# Fitting a minibinder to a CheX-like protein

A loop phenylalanine, with a second one just two positions along, is the landmark of this site on the chemotaxis phosphatase CheX-like domain-containing protein. Nearby helices add leucine, methionine and several acidic side chains.

Target sequence: MQLEHTQSMNDVFCRVMESLAFYFVDPIDPHTIDIQRDMAVPYRKVSMRFEGPHVGNVILYLPQSAFSTIWANMLGVDEADPQSQEQQNDAICEILNVICGQLLTEIWGTDPVFDLCIPDMQDIDSANLSDVLTHPSTCSFNSDDGLILLEMIVDQTS

Starting minibinder, 70 residues: PSREFKRALLELLKRAVKEGWTREEFDREAEKLLEEWGLEGYEVIIHVKERSSEEPPYYFYGHEIVPKQQ

Co-folded model of the target and the binder:
């Protein structure tokens, strides 16, 4: 069932990252990933809950270094320019909001109405992501900052 | 358009922000860039999330490179 959304997730993520942030990513097979080898940099988990006729989360696992690049590109400034973590977080929240909105539209059309919640963000150890890599709902991408994971979880209802 | 063109476009945007260009000035330079890359059939659309709409620097918020309309 989750394989039905993987193509949409790949397409939306690549398109939005490129159009909003000039940030180029390429989908890869998550089965080829070795966490210790390929994800040995600091990561952050950014999770946005959506609520409506369907309820769930869109979850982004992103190298910390990508935050400064994305922020700088969205503002048209140099990465070396002063920036706060709050400014970086705001940029990622904006992008994830667009990603989530486009995914919900591609999957369920324009008629359902969804509320998108303020994302939860936390630093994580990539060593803890082995289960995420095995989920059929997980998409993975190469980027200049390292591997990025995108997961969509739809809650089971009644 | 190629990733190389889009990287060049990002550098143009950074220059526009650094030098305080108006949107009209940016549009003229973007047209020149398209011409230099052989993309005269295209136009660049920049989406700006305005915090203050009247003065540079604008906070741009995405882009599209689309075929020119008839």
């Amino acid at each position: 069932m989750q394989l039905e959304h993987t193509q949409s997730m790949n397409d939306v993520f690549c398109r939005v990252m490129e159009s909003l942030a000039f940030y180029f990513v390429d989908p890869i097979d998550p089965h080829t990933i070795d966490i210790q080898r390929d994800m040995a940099v600091p990561y952050r988990k950014v999770s946005m809950r959506f609520e409506g006729p369907h309820v769930g989360n869109v979850i982004l696992y992103l190298p910390q270094s990508a935050f400064s690049t994305i922020w700088a590109n969205m503002l048209g400034v140099d990465e070396a320019d002063p920036q706060s973590q709050e400014q970086q977080n705001d940029a990622i929240c904006e992008i994830l909001n667009v990603i989530c909105g486009q995914l919900l539209t591609e999957i369920w059309g324009t008629d359902p109405v969804f509320d998108l919640c303020i994302p939860d963000m936390q630093d994580i150890d990539s060593a803890n992501l082995s289960d995420v890599l095995t989920h059929p709902s997980t998409c993975s991408f190469n980027s200049d900052d390292g591997l990025i994971l995108l997961e969509m979880i739809v809650d089971q209802t009644s | 358009p190629s990733r190389e063109f889009k990287r060049a476009l990002l550098e143009l945007l950074k220059r526009a922000v650094k030098e305080g260009w108006t949107r009209e000035e940016f549009d003229r330079e973007a047209e020149k860039l398209l011409e230099e890359w052989g993309l005269e059939g295209y136009e660049v659309i920049i989406h700006v999330k305005e915090r203050s709409s009247e003065e540079p620097p604008y906070y741009f918020y995405g882009h599209e490179i689309v075929p020119k309309q008839q």

All structures and binding effects here come from computation, not measurement. Every substitution is in the binder, and each mutant is compared with its parent, the best design so far.

## 1. S52G and Y59F

Binder loop residue S52 has no steady target contact, while Y59, on strand 2, rests against target L75. What is the predicted effect of S52G with Y59F on binding?

Positive, and this mutant becomes the parent. G52 makes no steady contact either, but F59 reaches target M74 and E94 as well as L75. Shedding the hydroxyl may suit this partly nonpolar patch, though a more flexible loop could also contribute.

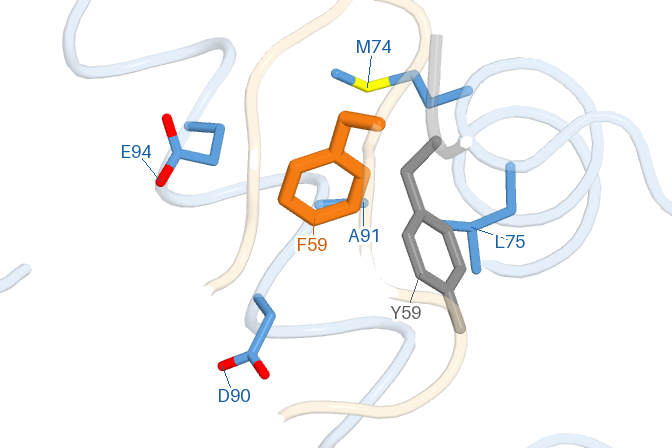
Y59F beside target M74, L75, D90, A91 and E94, with the old side chain gray, the new one orange and target residues blue. Here and below, any dashes link polar atoms that lie close in one sampled model; the description keeps to bonds found in a majority of the models.

## 2. E4P, E11A and G62S

Binder E4 and E11, on helix 1, have no lasting target contacts, and G62, on strand 2, grazes target S19 and L20. True or false: E4P, E11A and G62S together weaken predicted binding?

False: it strengthens, and all three are carried forward. P4 and A11 stay off the target, while S62 settles against target L20. Binder K14 gains contacts with target N73 and the V77 backbone, though binder F59 loosens from target M74 and L75. Serine may fill a small gap, and removing two glutamates may suit an acidic target, but their shares cannot be separated.

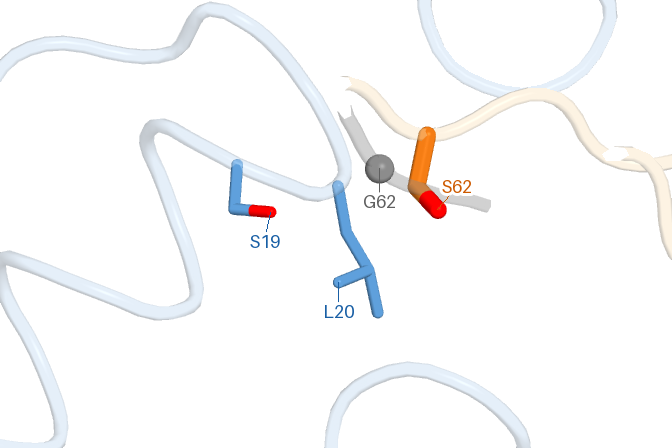
G62S beside target S19 and L20.

## 3. K6P and R7Q

On helix 1, binder K6 and R7 both lie against target F24, and K6 forms a salt bridge with target E18. What happens to binding with K6P and R7Q?

It is predicted to fall sharply, so the parent stays. P6 touches only target F24, Q7 loses steady contact, and binder R3 gives up its hydrogen bond to the target V25 backbone. Proline lacks an amide hydrogen and may distort the helix here.

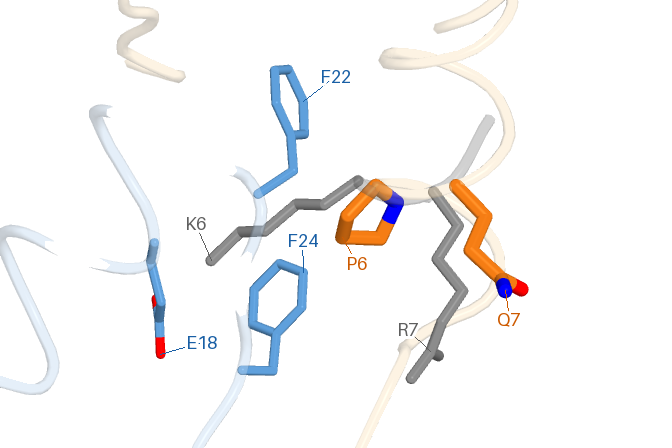
K6P and R7Q with target E18, F22 and F24.

## 4. F60Y and H63D

On strand 2, binder F60 nestles among target M74, L75, D90, A91 and E94, while binder H63 hydrogen-bonds to target S19 and touches F22. What is the computed effect of F60Y with H63D on binding?

Negative, and neither is kept. Y60 adds hydrogen bonds to target D90 and the A91 backbone. D63 retains its backbone pairing with target S19 but loses its side-chain hydrogen bond and packing there. That loss, or a new negative charge near target E18, may outweigh the added bonds, although the tyrosine could carry its own cost.

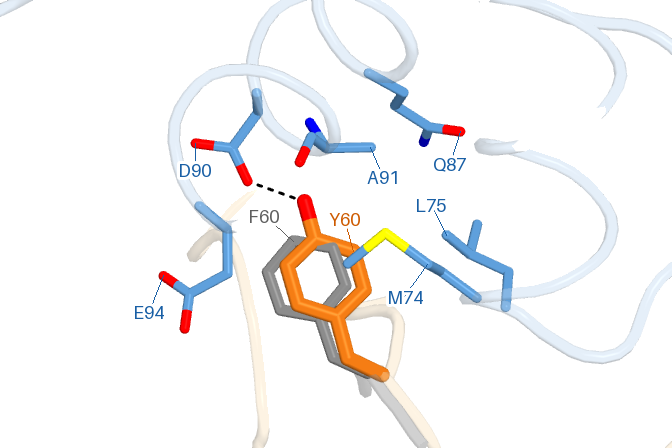
F60Y among target M74, L75, Q87, D90, A91 and E94.

## 5. R51F, F59Q and Y61R

Binder loop residue R51 forms a salt bridge with target D90. Binder F59 skims target M74 and L75, and binder Y61 pairs its backbone with that methionine while leaning on the leucine. True or false: R51F, F59Q and Y61R make a weaker binder?

True, far weaker by prediction, and the parent stands. F51 has no steady contact, Q59 only brushes target L75, and R61 trades the tyrosine's contacts for a salt bridge to target E94. Binder F60 also loses target M74, suggesting that the strand has slipped.

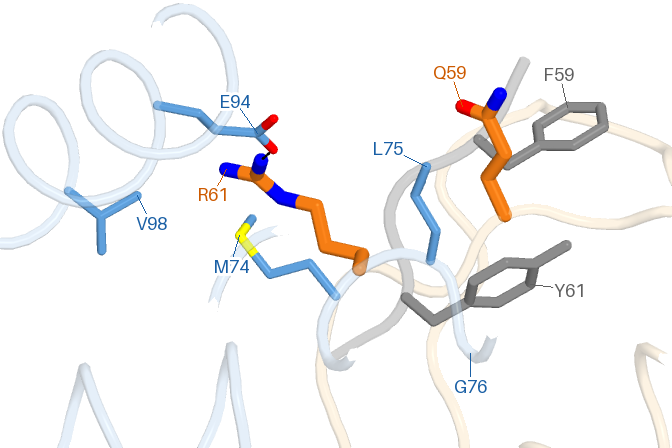
Y61R and F59Q near target M74, L75, G76, E94 and V98.

## 6. P1M, R51H and F60L

Binder P1 has no steady contact, R51 pairs with target D90, and binder F60 spans target M74, L75, D90, A91 and E94. What happens to binding with P1M, R51H and F60L?

It is expected to drop steeply, and the mutant is set aside. Neither M1 nor H51 holds the target, and L60 no longer reaches target D90 or A91. Leucine may be too small to replace the ring, though it is not tested alone.

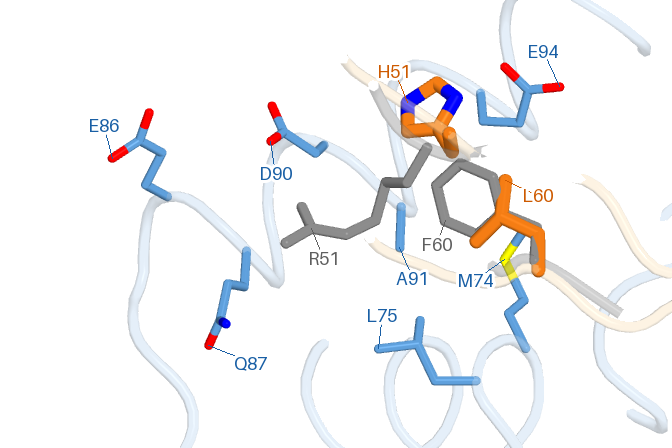
F60L and R51H with target M74, L75, D90, A91 and E94.

## 7. F59Y, F60L and S62A

Along strand 2, binder F59 grazes target M74 and L75, binder F60 bridges from those residues to target D90, A91 and E94, and binder S62 meets target L20. How do F59Y, F60L and S62A affect predicted binding?

Negatively, by a wide margin, so the parent remains. Y59 lies against target M74, L75 and A91, L60 holds only target M74, and A62 makes little contact. The backbone bond to target M74 passes from binder Y61 to L60, which suggests a strand shifted out of register.

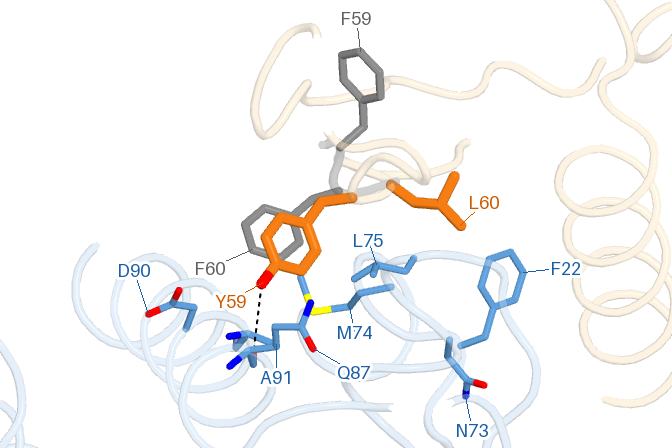
F60L and F59Y near target N73, M74, L75, D90 and A91.

## 8. R3H, L10I and S62V

Binder R3, on helix 1, lies on target F24, hydrogen-bonds to the V25 backbone and forms a salt bridge with D26. Binder L10 touches target F22 and N73, and binder S62 touches target L20. True or false: R3H, L10I and S62V weaken binding?

True, predicted binding is much weaker, and none is kept. The mutant cannot be placed reliably on the target, so its contacts are unknown. Histidine lacks arginine's reach and dependable charge, and the two beta-branched side chains may fit poorly.

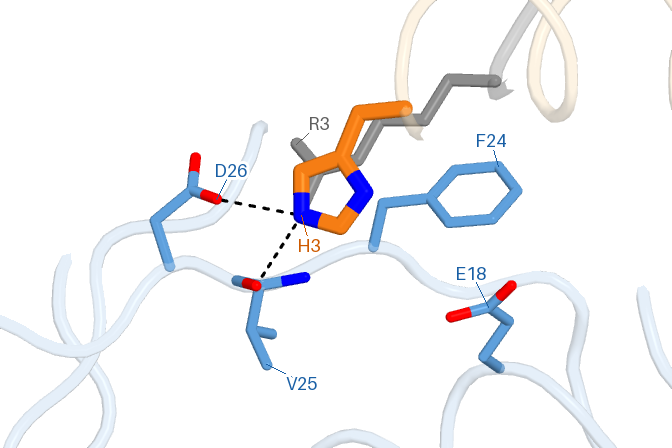
R3H beside target E18, F24, V25 and D26.

## 9. R3K and L9M

On helix 1, binder R3 engages target F24, V25 and D26, and binder L9 rests on target F22. What happens to binding with R3K and L9M?

Computed binding falls a long way, leaving the parent in place. No trustworthy pose emerges to explain why. Lysine keeps the charge but lacks arginine's flat, multiply hydrogen-bonding tip, while flexible methionine may cover the target ring less snugly.

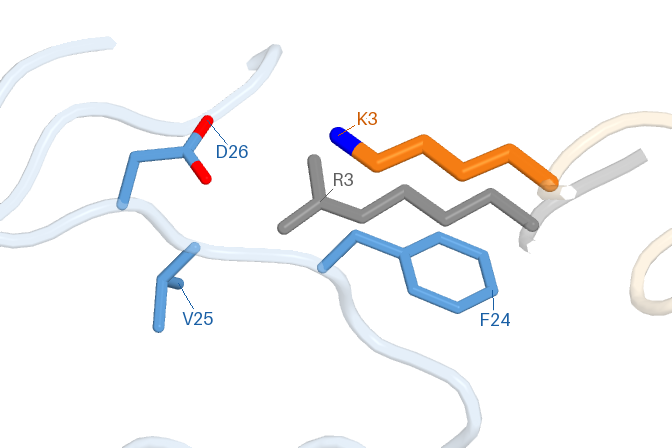
R3K beside target F24, V25 and D26.

## 10. L10G and F60L

Binder L10 sits against target F22 and N73, and binder F60 occupies the pocket between target M74 and A91. What is the modelled effect of L10G with F60L on binding?

Strongly negative, so both are dropped. The binding position becomes uncertain. Both substitutions remove nonpolar bulk, and glycine also tends to destabilize helices, so two parts of the interface may suffer at once.

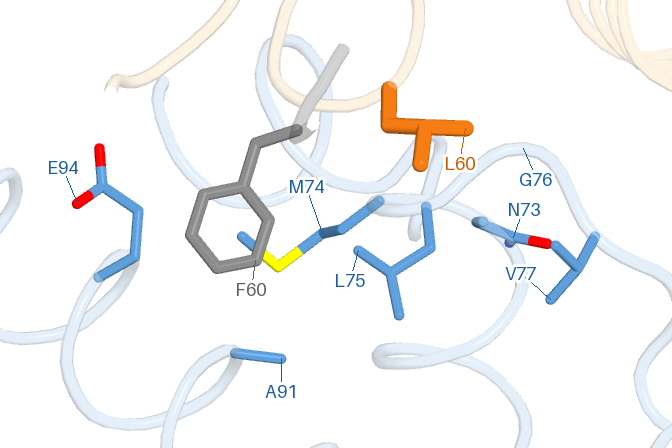
F60L, with the mutant laid onto the parent's pose, near target M74, L75, A91 and E94.

## 11. K6Y and R51G

Binder K6 touches target F24 and forms a salt bridge with E18, while binder R51 forms another with target D90. True or false: K6Y with R51G makes a weaker binder?

False: it is predicted to bind more strongly and becomes the parent. Y6 lies against target E18, F22 and F24. G51 hardly reaches target D90, but the backbone of binder G52 now hydrogen-bonds to it, and binder Y58 gains contact with target L75. Aromatic packing and a more pliable loop may together repay the loss of both salt bridges, even with binder E54 now near the like-charged target E86.

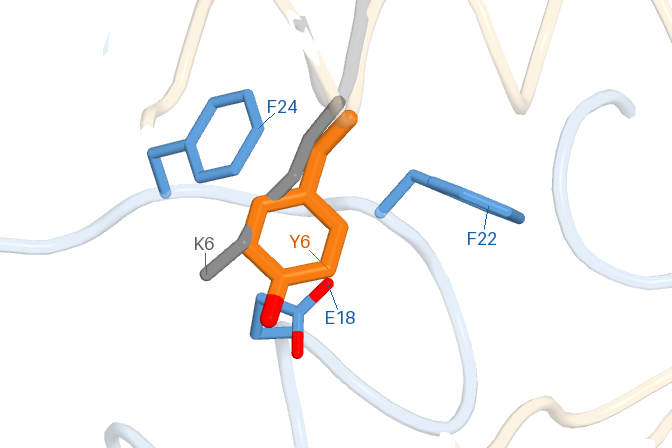
K6Y with target E18, F22 and F24.

## 12. Y6H and L9R

Binder Y6 covers target E18, F22 and F24, and binder L9 also meets target F22. What happens to binding with Y6H and L9R?

It is expected to go down greatly, and the parent is retained. H6 exchanges target F22 for S19, while R9 still touches target F22 and bonds to the S19 backbone. Binder K14 loses its hydrogen bonds to target N73 and V77. More polar side chains probably shelter the target's phenylalanines less well.

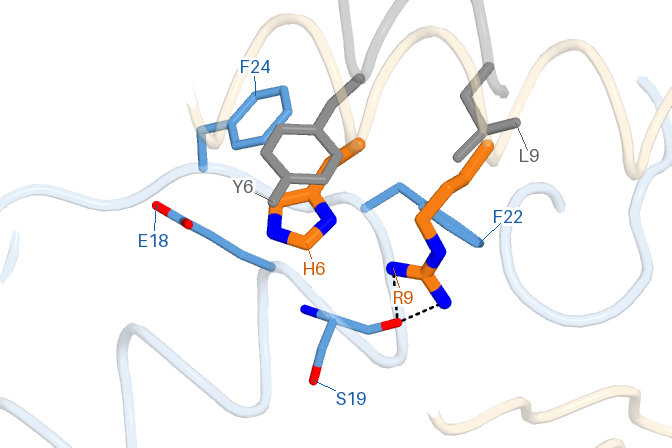
Y6H and L9R with target E18, S19, F22 and F24.

## 13. L9H, F60A and S62E

Binder L9, F60 and S62 contact target F22, the M74–A91 pocket and L20, respectively. What is the predicted effect of L9H, F60A and S62E on binding?

Very negative, and none carries forward. H9 still meets target F22 and E62 touches target S19 and L20, but A60 keeps only target L75. Binder G52 also loses its bond to target D90. An emptied pocket is a plausible cause, perhaps compounded by added polarity at the other two positions.

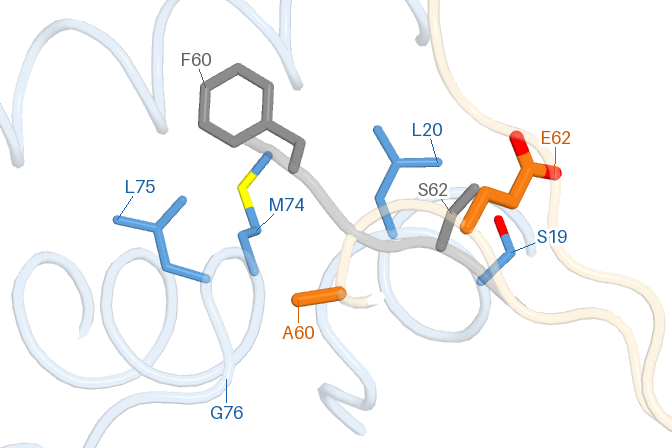
F60A and S62E, with the parent laid onto the mutant's pose, near target S19, L20, M74, L75 and G76.

## 14. E54S and F59Y

Binder loop residue E54 hydrogen-bonds to target Q87 close to the acidic E86, and binder F59 brushes target M74 and L75. True or false: E54S with F59Y weakens binding?

False; computed binding barely shifts, and the parent stays. S54 only grazes target E86, and Y59 is as lightly engaged as the phenylalanine. Relief of charge repulsion may offset the lost hydrogen bond.

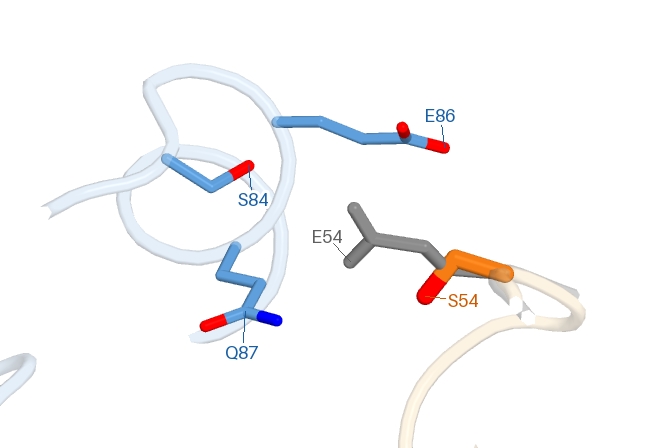
E54S near target S84, E86 and Q87.

## 15. L10W and G52E

Binder L10 fits against target F22 and N73, and the backbone of binder G52 bonds to target D90. What happens to binding with L10W and G52E?

The prediction is a large decline, so neither is adopted. There is no dependable pose to inspect. Tryptophan may be too bulky for the leucine's space, and glutamate could restrict the loop or repel target D90.

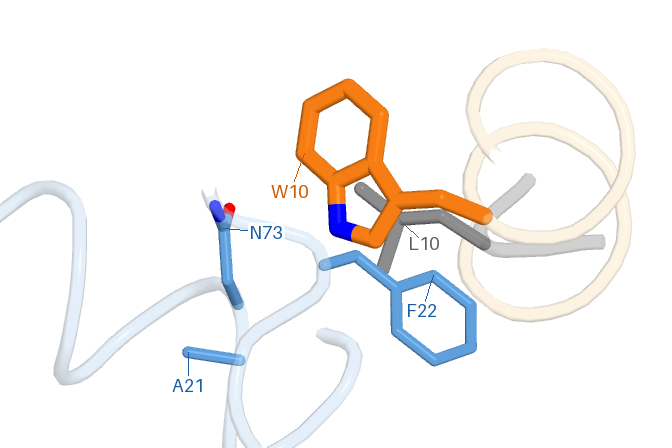
L10W beside target A21, F22 and N73.

## 16. R3P, L9Y and E54N

Binder R3 holds target F24, V25 and D26, while binder L9 and E54 meet target F22 and Q87, respectively. What is the modelled effect of R3P, L9Y and E54N on binding?

Heavily negative, and the parent is unchanged. The complex is too uncertain to read contacts from. Proline cannot reproduce arginine's polar bonds, and tyrosine may crowd target F22, but no single substitution can be blamed.

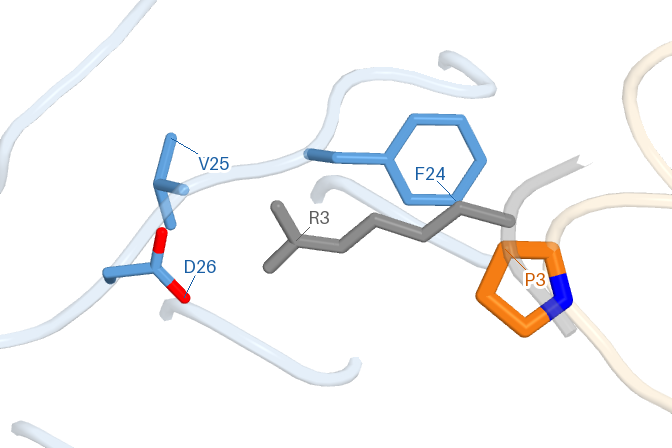
R3P beside target F24, V25 and D26.

## 17. E54K and F60L

Binder E54 bonds to target Q87 near E86, and binder F60 contacts target M74, L75, D90, A91 and E94. True or false: E54K with F60L makes a weaker binder?

True, it is predicted to be weaker and is not kept. K54 finds no steady partner despite the nearby acid, and L60 retains only target L75 and E94. As in the other F60L mutants, an underfilled pocket may be responsible.

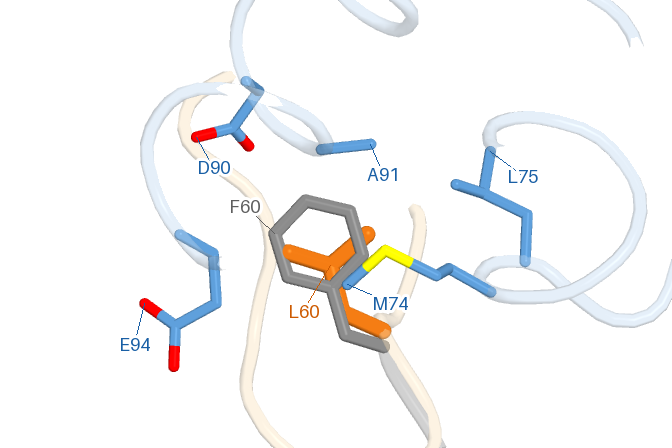
F60L among target M74, L75, D90, A91 and E94.

## What this target wants from a binder

The best design is mutant 11, with a confidently modelled interface and far better predicted binding than the start. It carries E4P, K6Y, E11A, R51G, S52G, Y59F and G62S.

Final sequence: PSRPFYRALLALLKRAVKEGWTREEFDREAEKLLEEWGLEGYEVIIHVKEGGSEEPPYFFYSHEIVPKQQ

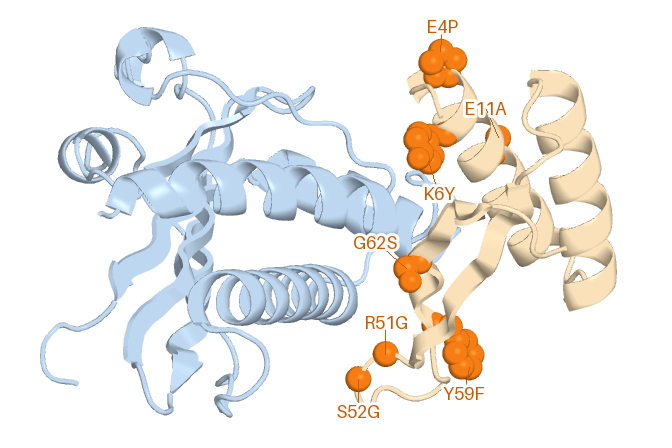
The final complex, with the target pale blue, the binder pale orange and side chains that differ from the start as orange spheres.

On binder helix 1, the predictions favor arginine at 3 for target F24, V25 and D26, with tyrosine at 6 and leucines at 9 and 10 around target F22. Binder K14 adds hydrogen bonds to target N73 and V77.

On strand 2, they favor phenylalanine at 60 to fill the pocket, a small serine at 62, and Y61 and H63 pairing their backbones with target M74 and S19. Glycines at binder 51 and 52 appear to let the loop approach target D90, while 54 and 59 seem more forgiving.

Because substitutions come in groups, each preference is an inference. Overall, the predictions argue against replacing binder R3, putting proline at 6, placing polar residues at 9, resizing 10, shrinking 60, or adding charges at 61 to 63.